Shaping a minibinder against a Pseudomonas type III secretion protein

The target was a protein, or possibly one domain of a protein, from the type III secretion system of Pseudomonas. Its site combined a helical surface near the N-terminus with neighboring loops, including a proline-rich stretch. The binder was a 71-residue miniprotein.

Target sequence: MNDIDAWVQWWALPWRYAHPHWQILDASPALLRNQHAGASKSLGIAPCLPCAPTTSLMQLALAQPAHYDALLQRVERICRTTPSAARDDTQRLWCQRLARALHPQDWLEPADDPLQLLRAWLEPPVWQRLRLRFAPARIETLEQKPVPAISSAKLRTLWQTVLWHTRAGDEGHNHADTPHD

Starting binder: MFYFFFGKNSEKKIKSLDKAEDEFDEAYDAFKKKYGKKGSKKFEKARKLIKEIIKNFKKLVKDNKDEFDDD

A model of the two together, with the target as the first chain:
Amino acid sequence: MNDIDAWVQWWALPWRYAHPHWQILDASPALLRNQHAGASKSLGIAPCLPCAPTTSLMQLALAQPAHYDALLQRVERICRTTPSAARDDTQRLWCQRLARALHPQDWLEPADDPLQLLRAWLEPPVWQRLRLRFAPARIETLEQKPVPAISSAKLRTLWQTVLWHTRAGDEGHNHADTPHD
Amino acid sequence: MFYFFFGKNSEKKIKSLDKAEDEFDEAYDAFKKKYGKKGSKKFEKARKLIKEIIKNFKKLVKDNKDEFDDD
Repeated sequence: MNDIDAWVQWWALPWRYAHPHWQILDASPALLRNQHAGASKSLGIAPCLPCAPTTSLMQLALAQPAHYDALLQRVERICRTTPSAARDDTQRLWCQRLARALHPQDWLEPADDPLQLLRAWLEPPVWQRLRLRFAPARIETLEQKPVPAISSAKLRTLWQTVLWHTRAGDEGHNHADTPHD
Repeated sequence: MFYFFFGKNSEKKIKSLDKAEDEFDEAYDAFKKKYGKKGSKKFEKARKLIKEIIKNFKKLVKDNKDEFDDD
């Protein structure tokens, strides 16, 4: 299956990729009615065609669950790094530079889930599908708060940079220029 | 515009995808006329990708009728 086949399957049938705790209709085809429409409605997913995805968005949508944890931990550290602090050997240099450029210290309150920043960046149809990759209890809690009001340009820079640095699988070995979309 | 799956069966869903493709082709042709081949080169790649997406969508619906038939 090529990447476009996988993207389309994910977009149209995102519950196939869902975290196991989601309550998804699981009945034999002979007994089902409104299977696609019913699943979409119960999960809060509006039916629509995708826009043409970037490579980064396709890779994000189709990533393994452990990859999301790593991405979110990275983003959390970037937002909670003090720009004036002495160098921290536990932080990669590109993360410290990104924190200085974006000044993201007020984007997350101490108890906030860093997944809010992914929700803030993604268009609603993408978020409606991608949130299924996470536990439903986590999403329920997260969506009780309003979407963070952060500049779309700053969110784009954050996520494009983070996704670029993590797509190589072994970050920090190559100090290439700042990525572009 | 975002409600392309209102049809109750796979055939109606495929027809909606065909209609969406026709509307996209019409919009792209108008865009190309306005900005020319050179001005539209960046968007030709996106056009081809979107058309490939629609074709894969139709194939997915055809191959999984039980999952897409809402009757």

All structures and changes in binding described here came from computational prediction, and none were measured in the lab.

At the start, the binder's second helix lay against the target's I4, V8, A12 and L13, with binder F57 also reaching target P50. The binder's N-terminal loop touched target P47 and C48, while its C-terminal tail met target R16 and the stretch from N34 to A37. Each candidate was made from the best design so far and compared with it. Substitutions always refer to the binder.

The first candidate was D70A. In the tail, D70 had hydrogen bonded to the backbone of the target's N34, Q35, H36 and A37. The predicted effect was negative, and the starting design stayed. Alanine only grazed target R33 and N34. A carboxylate can accept hydrogen bonds from several backbone NH groups at once, which a methyl group cannot do, so the tail probably lost an anchor.

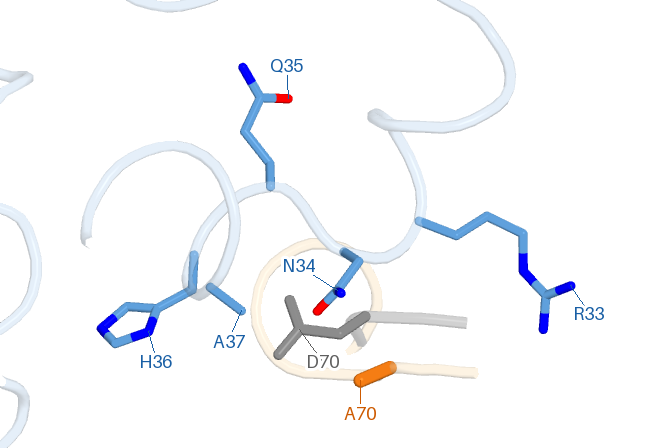
D70A beside target residues R33 to A37, with the old side chain in gray, the new one in orange and the target's residues in blue. Dashes in these pictures mark polar contacts in a single prediction; only those that persist from model to model count as bonds in the text.

Next came N56S in the second helix, where asparagine had rested against the target's V8. The predicted effect was positive, and this became the best design so far. Serine kept the V8 contact and added a hydrogen bond to target D5. Its short side chain seems to have placed a hydroxyl within reach of the carboxylate without crowding the neighboring valine.

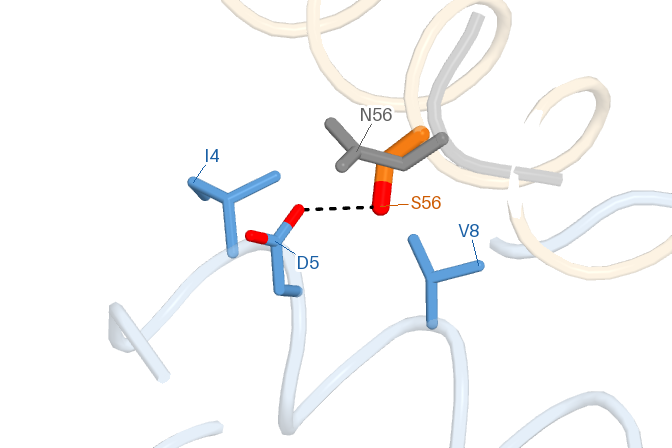
N56S with the target's I4, D5 and V8.

Another candidate combined L49I, F68Y and D69Q. Binder L49 had packed against target I4 and A52, F68 against target A12, L13 and H36, and D69 had only brushed target N34 and Q35. Together they had a strongly negative predicted effect and were dropped. The binder shifted, isoleucine hardly reached the leucine's partners, tyrosine lay against target L32 instead, and glutamine found no lasting contact. Weakening two hydrophobic contact points could explain the loss, though no single substitution could be blamed.

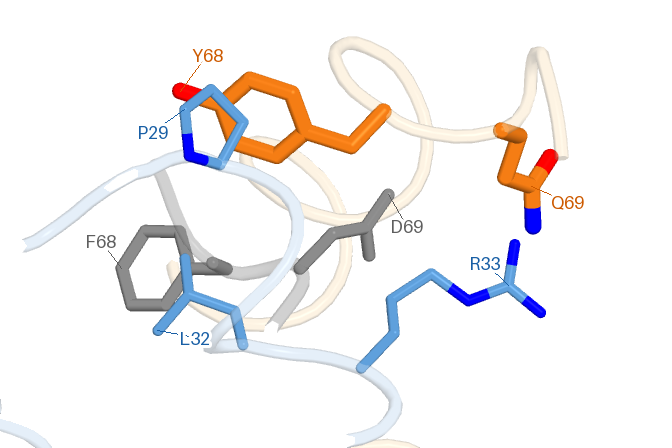
F68Y and D69Q with the target's P29, L32 and R33.

M1S changed the binder's first residue, which in the best design so far lay against the target's W11, C51 and P125. The predicted effect was neutral, so methionine stayed. Serine made no lasting contact with the target. Evidently the methionine's packing contributed little, perhaps because a chain end is free to move.

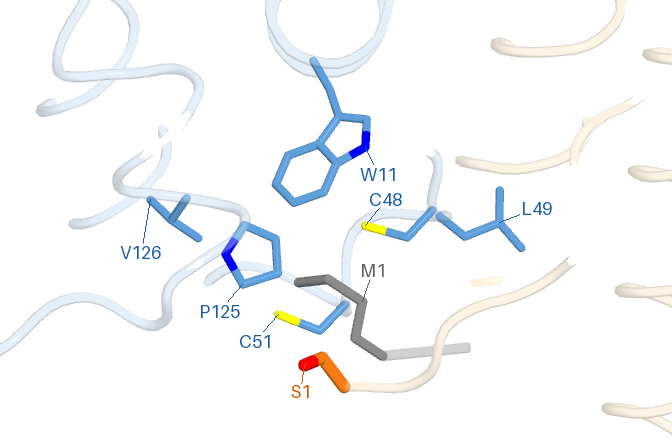
M1S with target residues including W11, C51 and P125.

F6Q, L60F and D69V were then tried together. L60, in the second helix, had packed against target V8, Q9 and L13, while F6 had just grazed target H36, and D69 target N34 and Q35. The predicted effect was strongly negative, and the set was discarded. The binder could no longer be placed with confidence, leaving no new contacts to interpret. Phenylalanine may have been too bulky for the leucine's place, but the other two substitutions could also have been responsible.

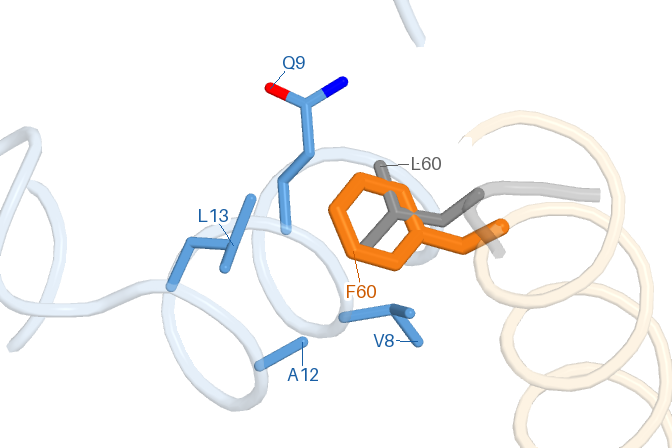
L60F with the target's V8, Q9, A12 and L13.

The following candidate carried F4L, G7T and I50M. In the N-terminal loop, F4 had touched target C48 and L49, and G7 had no steady partner. I50, in the second helix, had touched target A52. This combination had a negative predicted effect and was not kept. Methionine still reached A52, but neither leucine nor threonine held on to the target, and binder M1 lost its contacts. The loop appears to have loosened, possibly because threonine allows fewer backbone shapes than glycine.

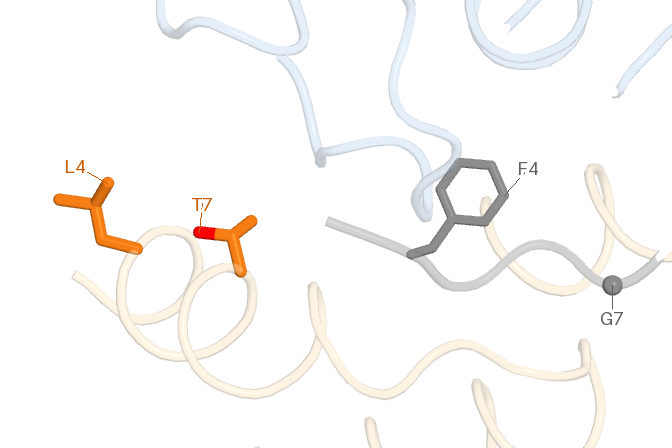
F4L and G7T, with no target residue close enough to be drawn.

L60I, on its own, altered the leucine that lay across the target's V8, Q9 and L13. Its predicted effect was negative, so leucine remained. Isoleucine kept Q9 and L13 but lost V8. The two side chains are equal in size and similarly hydrophobic, but isoleucine branches closer to the backbone, which suggests that this spot depended on shape.

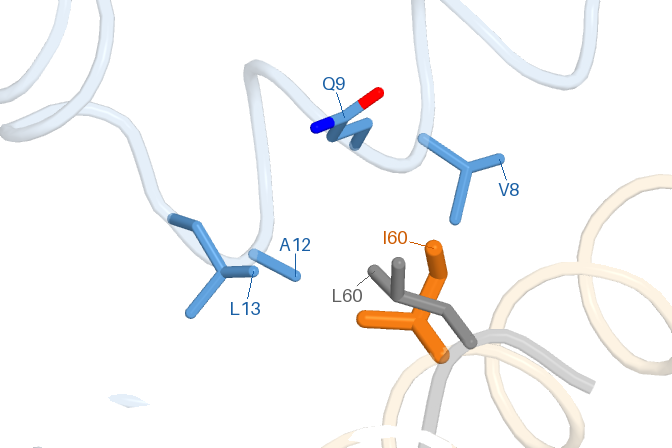
L60I with the target's V8, Q9, A12 and L13.

Three substitutions in the second helix followed: E52Q, I53V and L60M. E52 had made only slight contact with target I4, I53 had packed against target V8, P50 and A52, and L60 against target V8, Q9 and L13. The predicted effect was strongly negative, and none was retained. Glutamine still only brushed I4, valine touched I4 and P50, and methionine kept just Q9. Positions 53 and 60 had both let go of V8, a plausible cause, although their shares could not be separated.

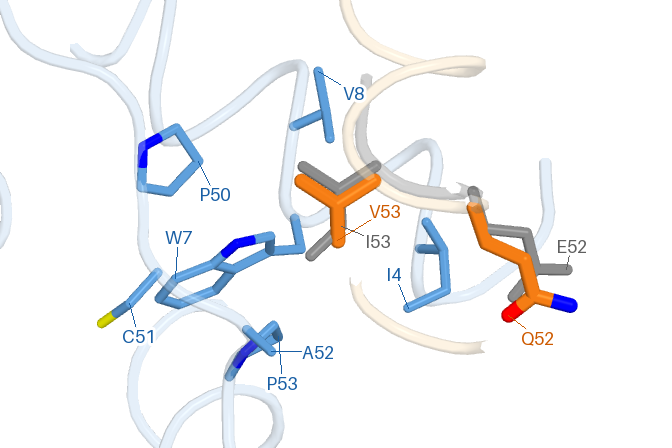
I53V and E52Q with target residues including I4, V8, P50 and A52.

I50M was also tested alone, replacing the isoleucine that rested on the target's A52. This time the predicted effect was negligible, and isoleucine stayed. Methionine packed against target L49 instead, apparently trading one nonpolar contact for another. The earlier loss with F4L, G7T and I50M therefore more likely came from the loop substitutions or from the combination.

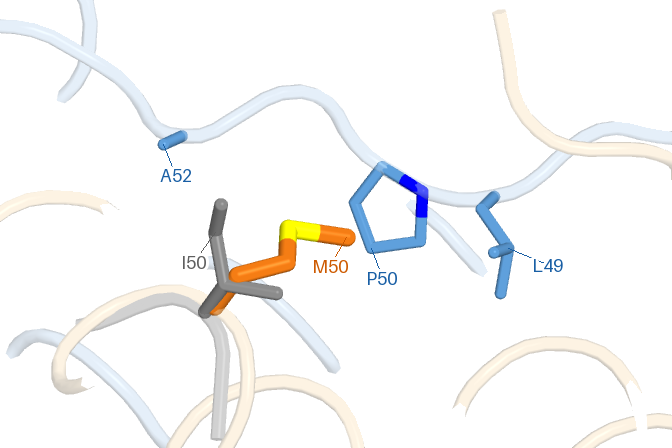
I50M with the target's L49, P50 and A52.

F2Y added a hydroxyl to a loop residue that had packed against target L49 and formed a backbone-to-backbone hydrogen bond with it. The predicted effect was neutral, and the substitution was not adopted. Tyrosine left L49 for the target's W11, C48 and P125, while binder M1 lost its own contacts, including W11 and P125. One side chain seems to have taken over from another for no net gain.

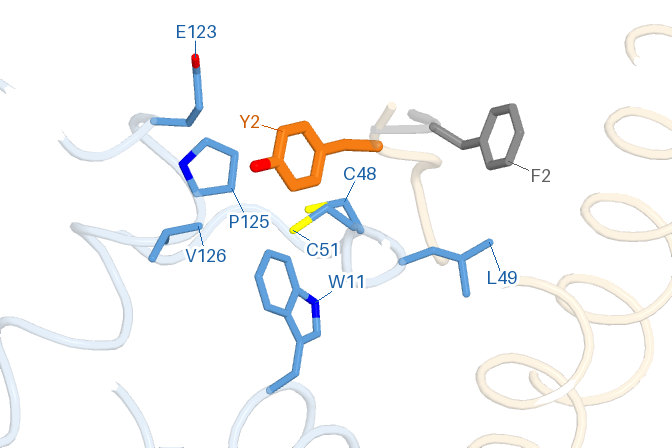
F2Y with target residues including W11, C48, L49 and P125.

The next candidate brought together F6Y, A20L and S56T. F6 had grazed target H36, A20 in the first helix had grazed target L49, and S56 had hydrogen bonded to target D5 while touching V8. The predicted effect proved strongly negative, leaving the best design so far unchanged. Tyrosine packed against target P47 and leucine against target L49. Threonine touched D5 and V8 without the hydrogen bond, and several tail contacts disappeared. The added packing may not have made up for these losses, but the threonine was never tested alone.

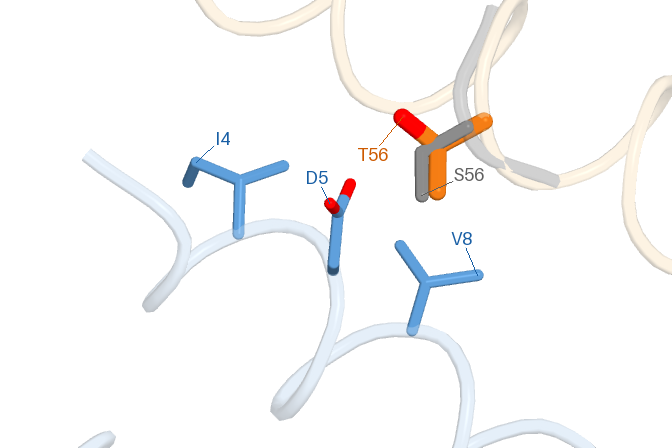
S56T with the target's I4, D5 and V8.

F2I, Y3P and F4L replaced three consecutive aromatic residues in the N-terminal loop. F2 had held target L49 through packing and a backbone hydrogen bond, Y3 had no steady partner, and F4 had rested on target C48 and L49. The predicted effect was positive, and all three were carried into a new best design so far. Isoleucine preserved both interactions with L49, and proline lightly touched target P47 and C48. Leucine packed against P47, C48 and L49 and added a backbone hydrogen bond to P47. Binder I54 also gained contact with target L49.

Smaller side chains and a stiffening proline may have helped the two backbones lie together. The credit belonged to the group, since F4L had made no steady contact in the earlier candidate with G7T and I50M.

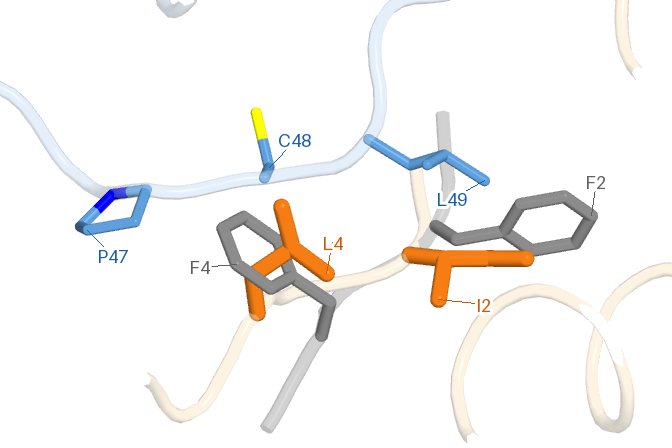
F4L and F2I with the target's P47, C48 and L49.

From this design came K13R, E52D and I53V. Binder K13, in the first helix, had packed against target H36, E52 had brushed target I4, and I53 had sat on target V8 and P50. Their joint predicted effect was negative, and they were set aside. Arginine only grazed H36, aspartate remained marginal at I4, and valine touched I4 and V8 but lost P50. The backbone hydrogen bonds from binder I2 and L4 also vanished. The shorter valine may have weakened the hold on the target's loop, though it was not isolated here either.

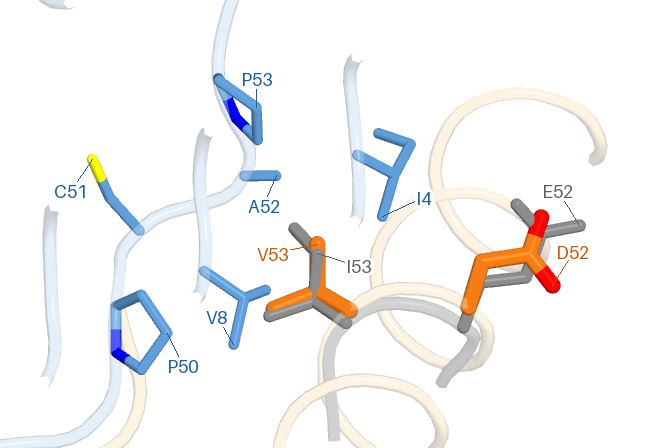
I53V and E52D with target residues including I4, V8 and P50.

L4A, E67H and D69H touched both ends of the binder. L4 had lain along target P47, C48 and L49, E67 had formed a salt bridge with target R16, and D69 had no lasting contact. The predicted effect was strongly negative, and the candidate was rejected. No reliable binding position emerged. Alanine offers much less surface than leucine, and histidine lacks the negative charge that suits an arginine, so both ends may have been weakened at once.

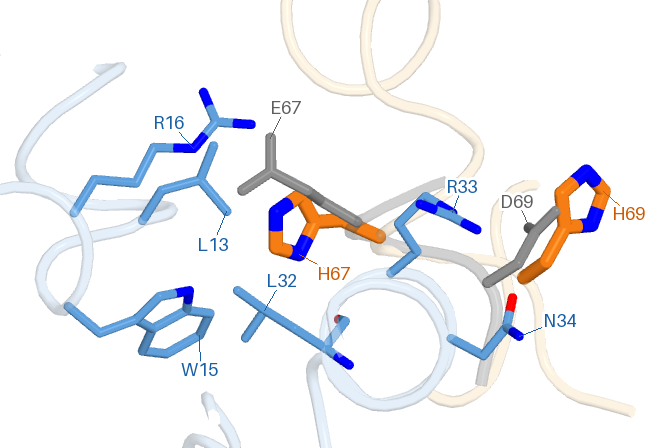
E67H and D69H with target residues including L13, W15, R16 and N34.

K59R changed a lysine in the second helix that had no steady contact with the target. The predicted effect was neutral, and lysine was kept. Arginine did form a salt bridge with target D5, but that contact brought no evident gain. Such pairs can be worth little when water competes for both charges.

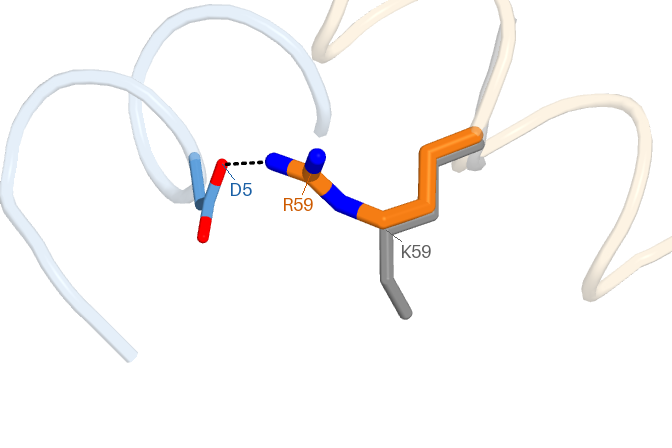
K59R with the target's D5.

E52S shortened the glutamate that just reached the target's I4. Its predicted effect was negligible, so glutamate stayed. Serine made similarly slight contact with I4, suggesting that neither length nor charge mattered much at this edge of the interface.

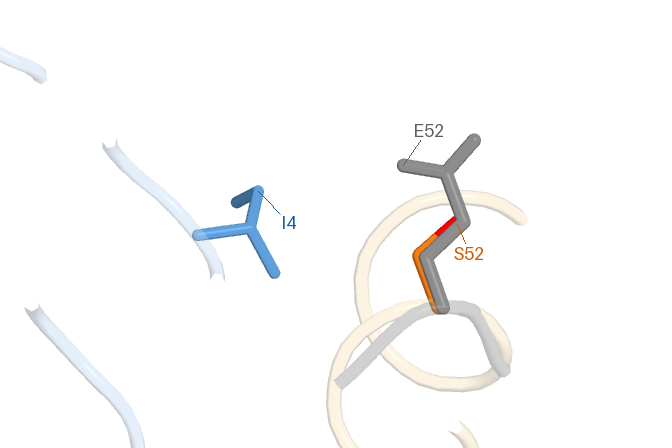
E52S with the target's I4.

K55E reversed the charge of a second-helix residue with no steady target partner. The predicted effect was neutral, and the substitution was not taken forward. Glutamate found no partner either, as would be expected for a position facing solvent. Binder K13 lost its contact with target H36 at no apparent cost.

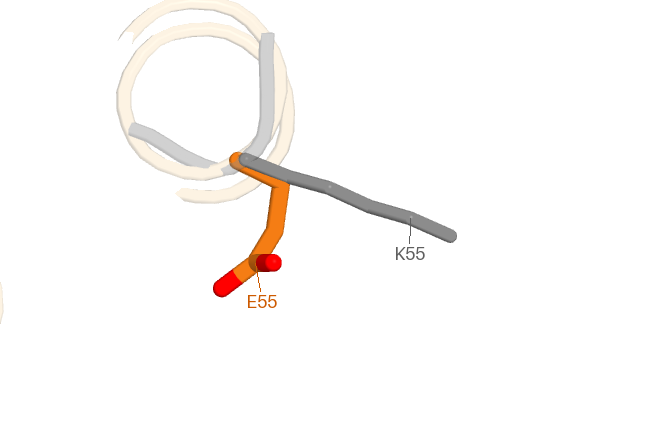
K55E, with no target residue close enough to be drawn.

The best design overall carried F2I, Y3P, F4L and N56S. Its interface was modelled with confidence, and its predicted binding was far better than that of the starting design.

Final binder: MIPLFFGKNSEKKIKSLDKAEDEFDEAYDAFKKKYGKKGSKKFEKARKLIKEIIKSFKKLVKDNKDEFDDD

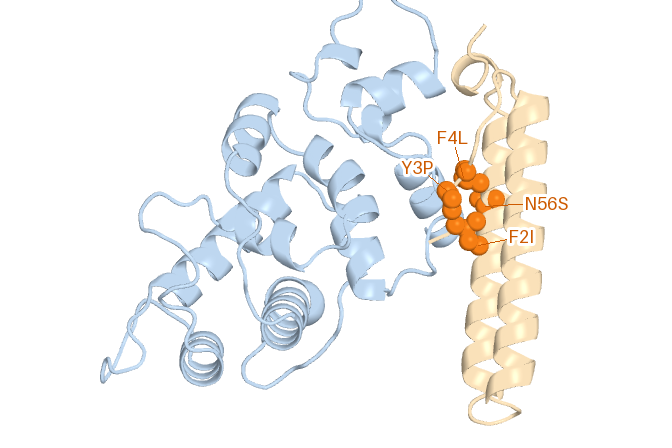
The whole final complex, with the target in pale blue, the binder in pale orange and the side chains that differ from the start as orange spheres.

For this target, the predictions favored a hydrophobic helix face held between two anchored ends. Binder I53, F57 and L60 surrounded target V8, with binder L49 covering target I4 and A52. Leucine was preferred to isoleucine at 60, while F57 was never varied and its role was inferred from contacts alone. Position 56 favored a small serine able to hydrogen bond to target D5. At the N-terminus, isoleucine, proline and leucine at 2 to 4 were favored as a set, pairing with the backbone of target P47 and L49. In the tail, aspartate at 70 suited the target backbone around H36 and A37, while N64 and the acidic E67 met target R16, and F68 covered target L13 and H36.

The predictions argued against removing the carboxylate at 70 or reshaping the leucine at 60. Less directly, they cautioned against valine at 53, threonine at 56, and weakening both ends together. Single substitutions at binder positions 1, 50, 52, 55 and 59 made little difference, even when they added a salt bridge. What the predictions favored was a close fit around target V8 and P50, supported by well-placed hydrogen bonds.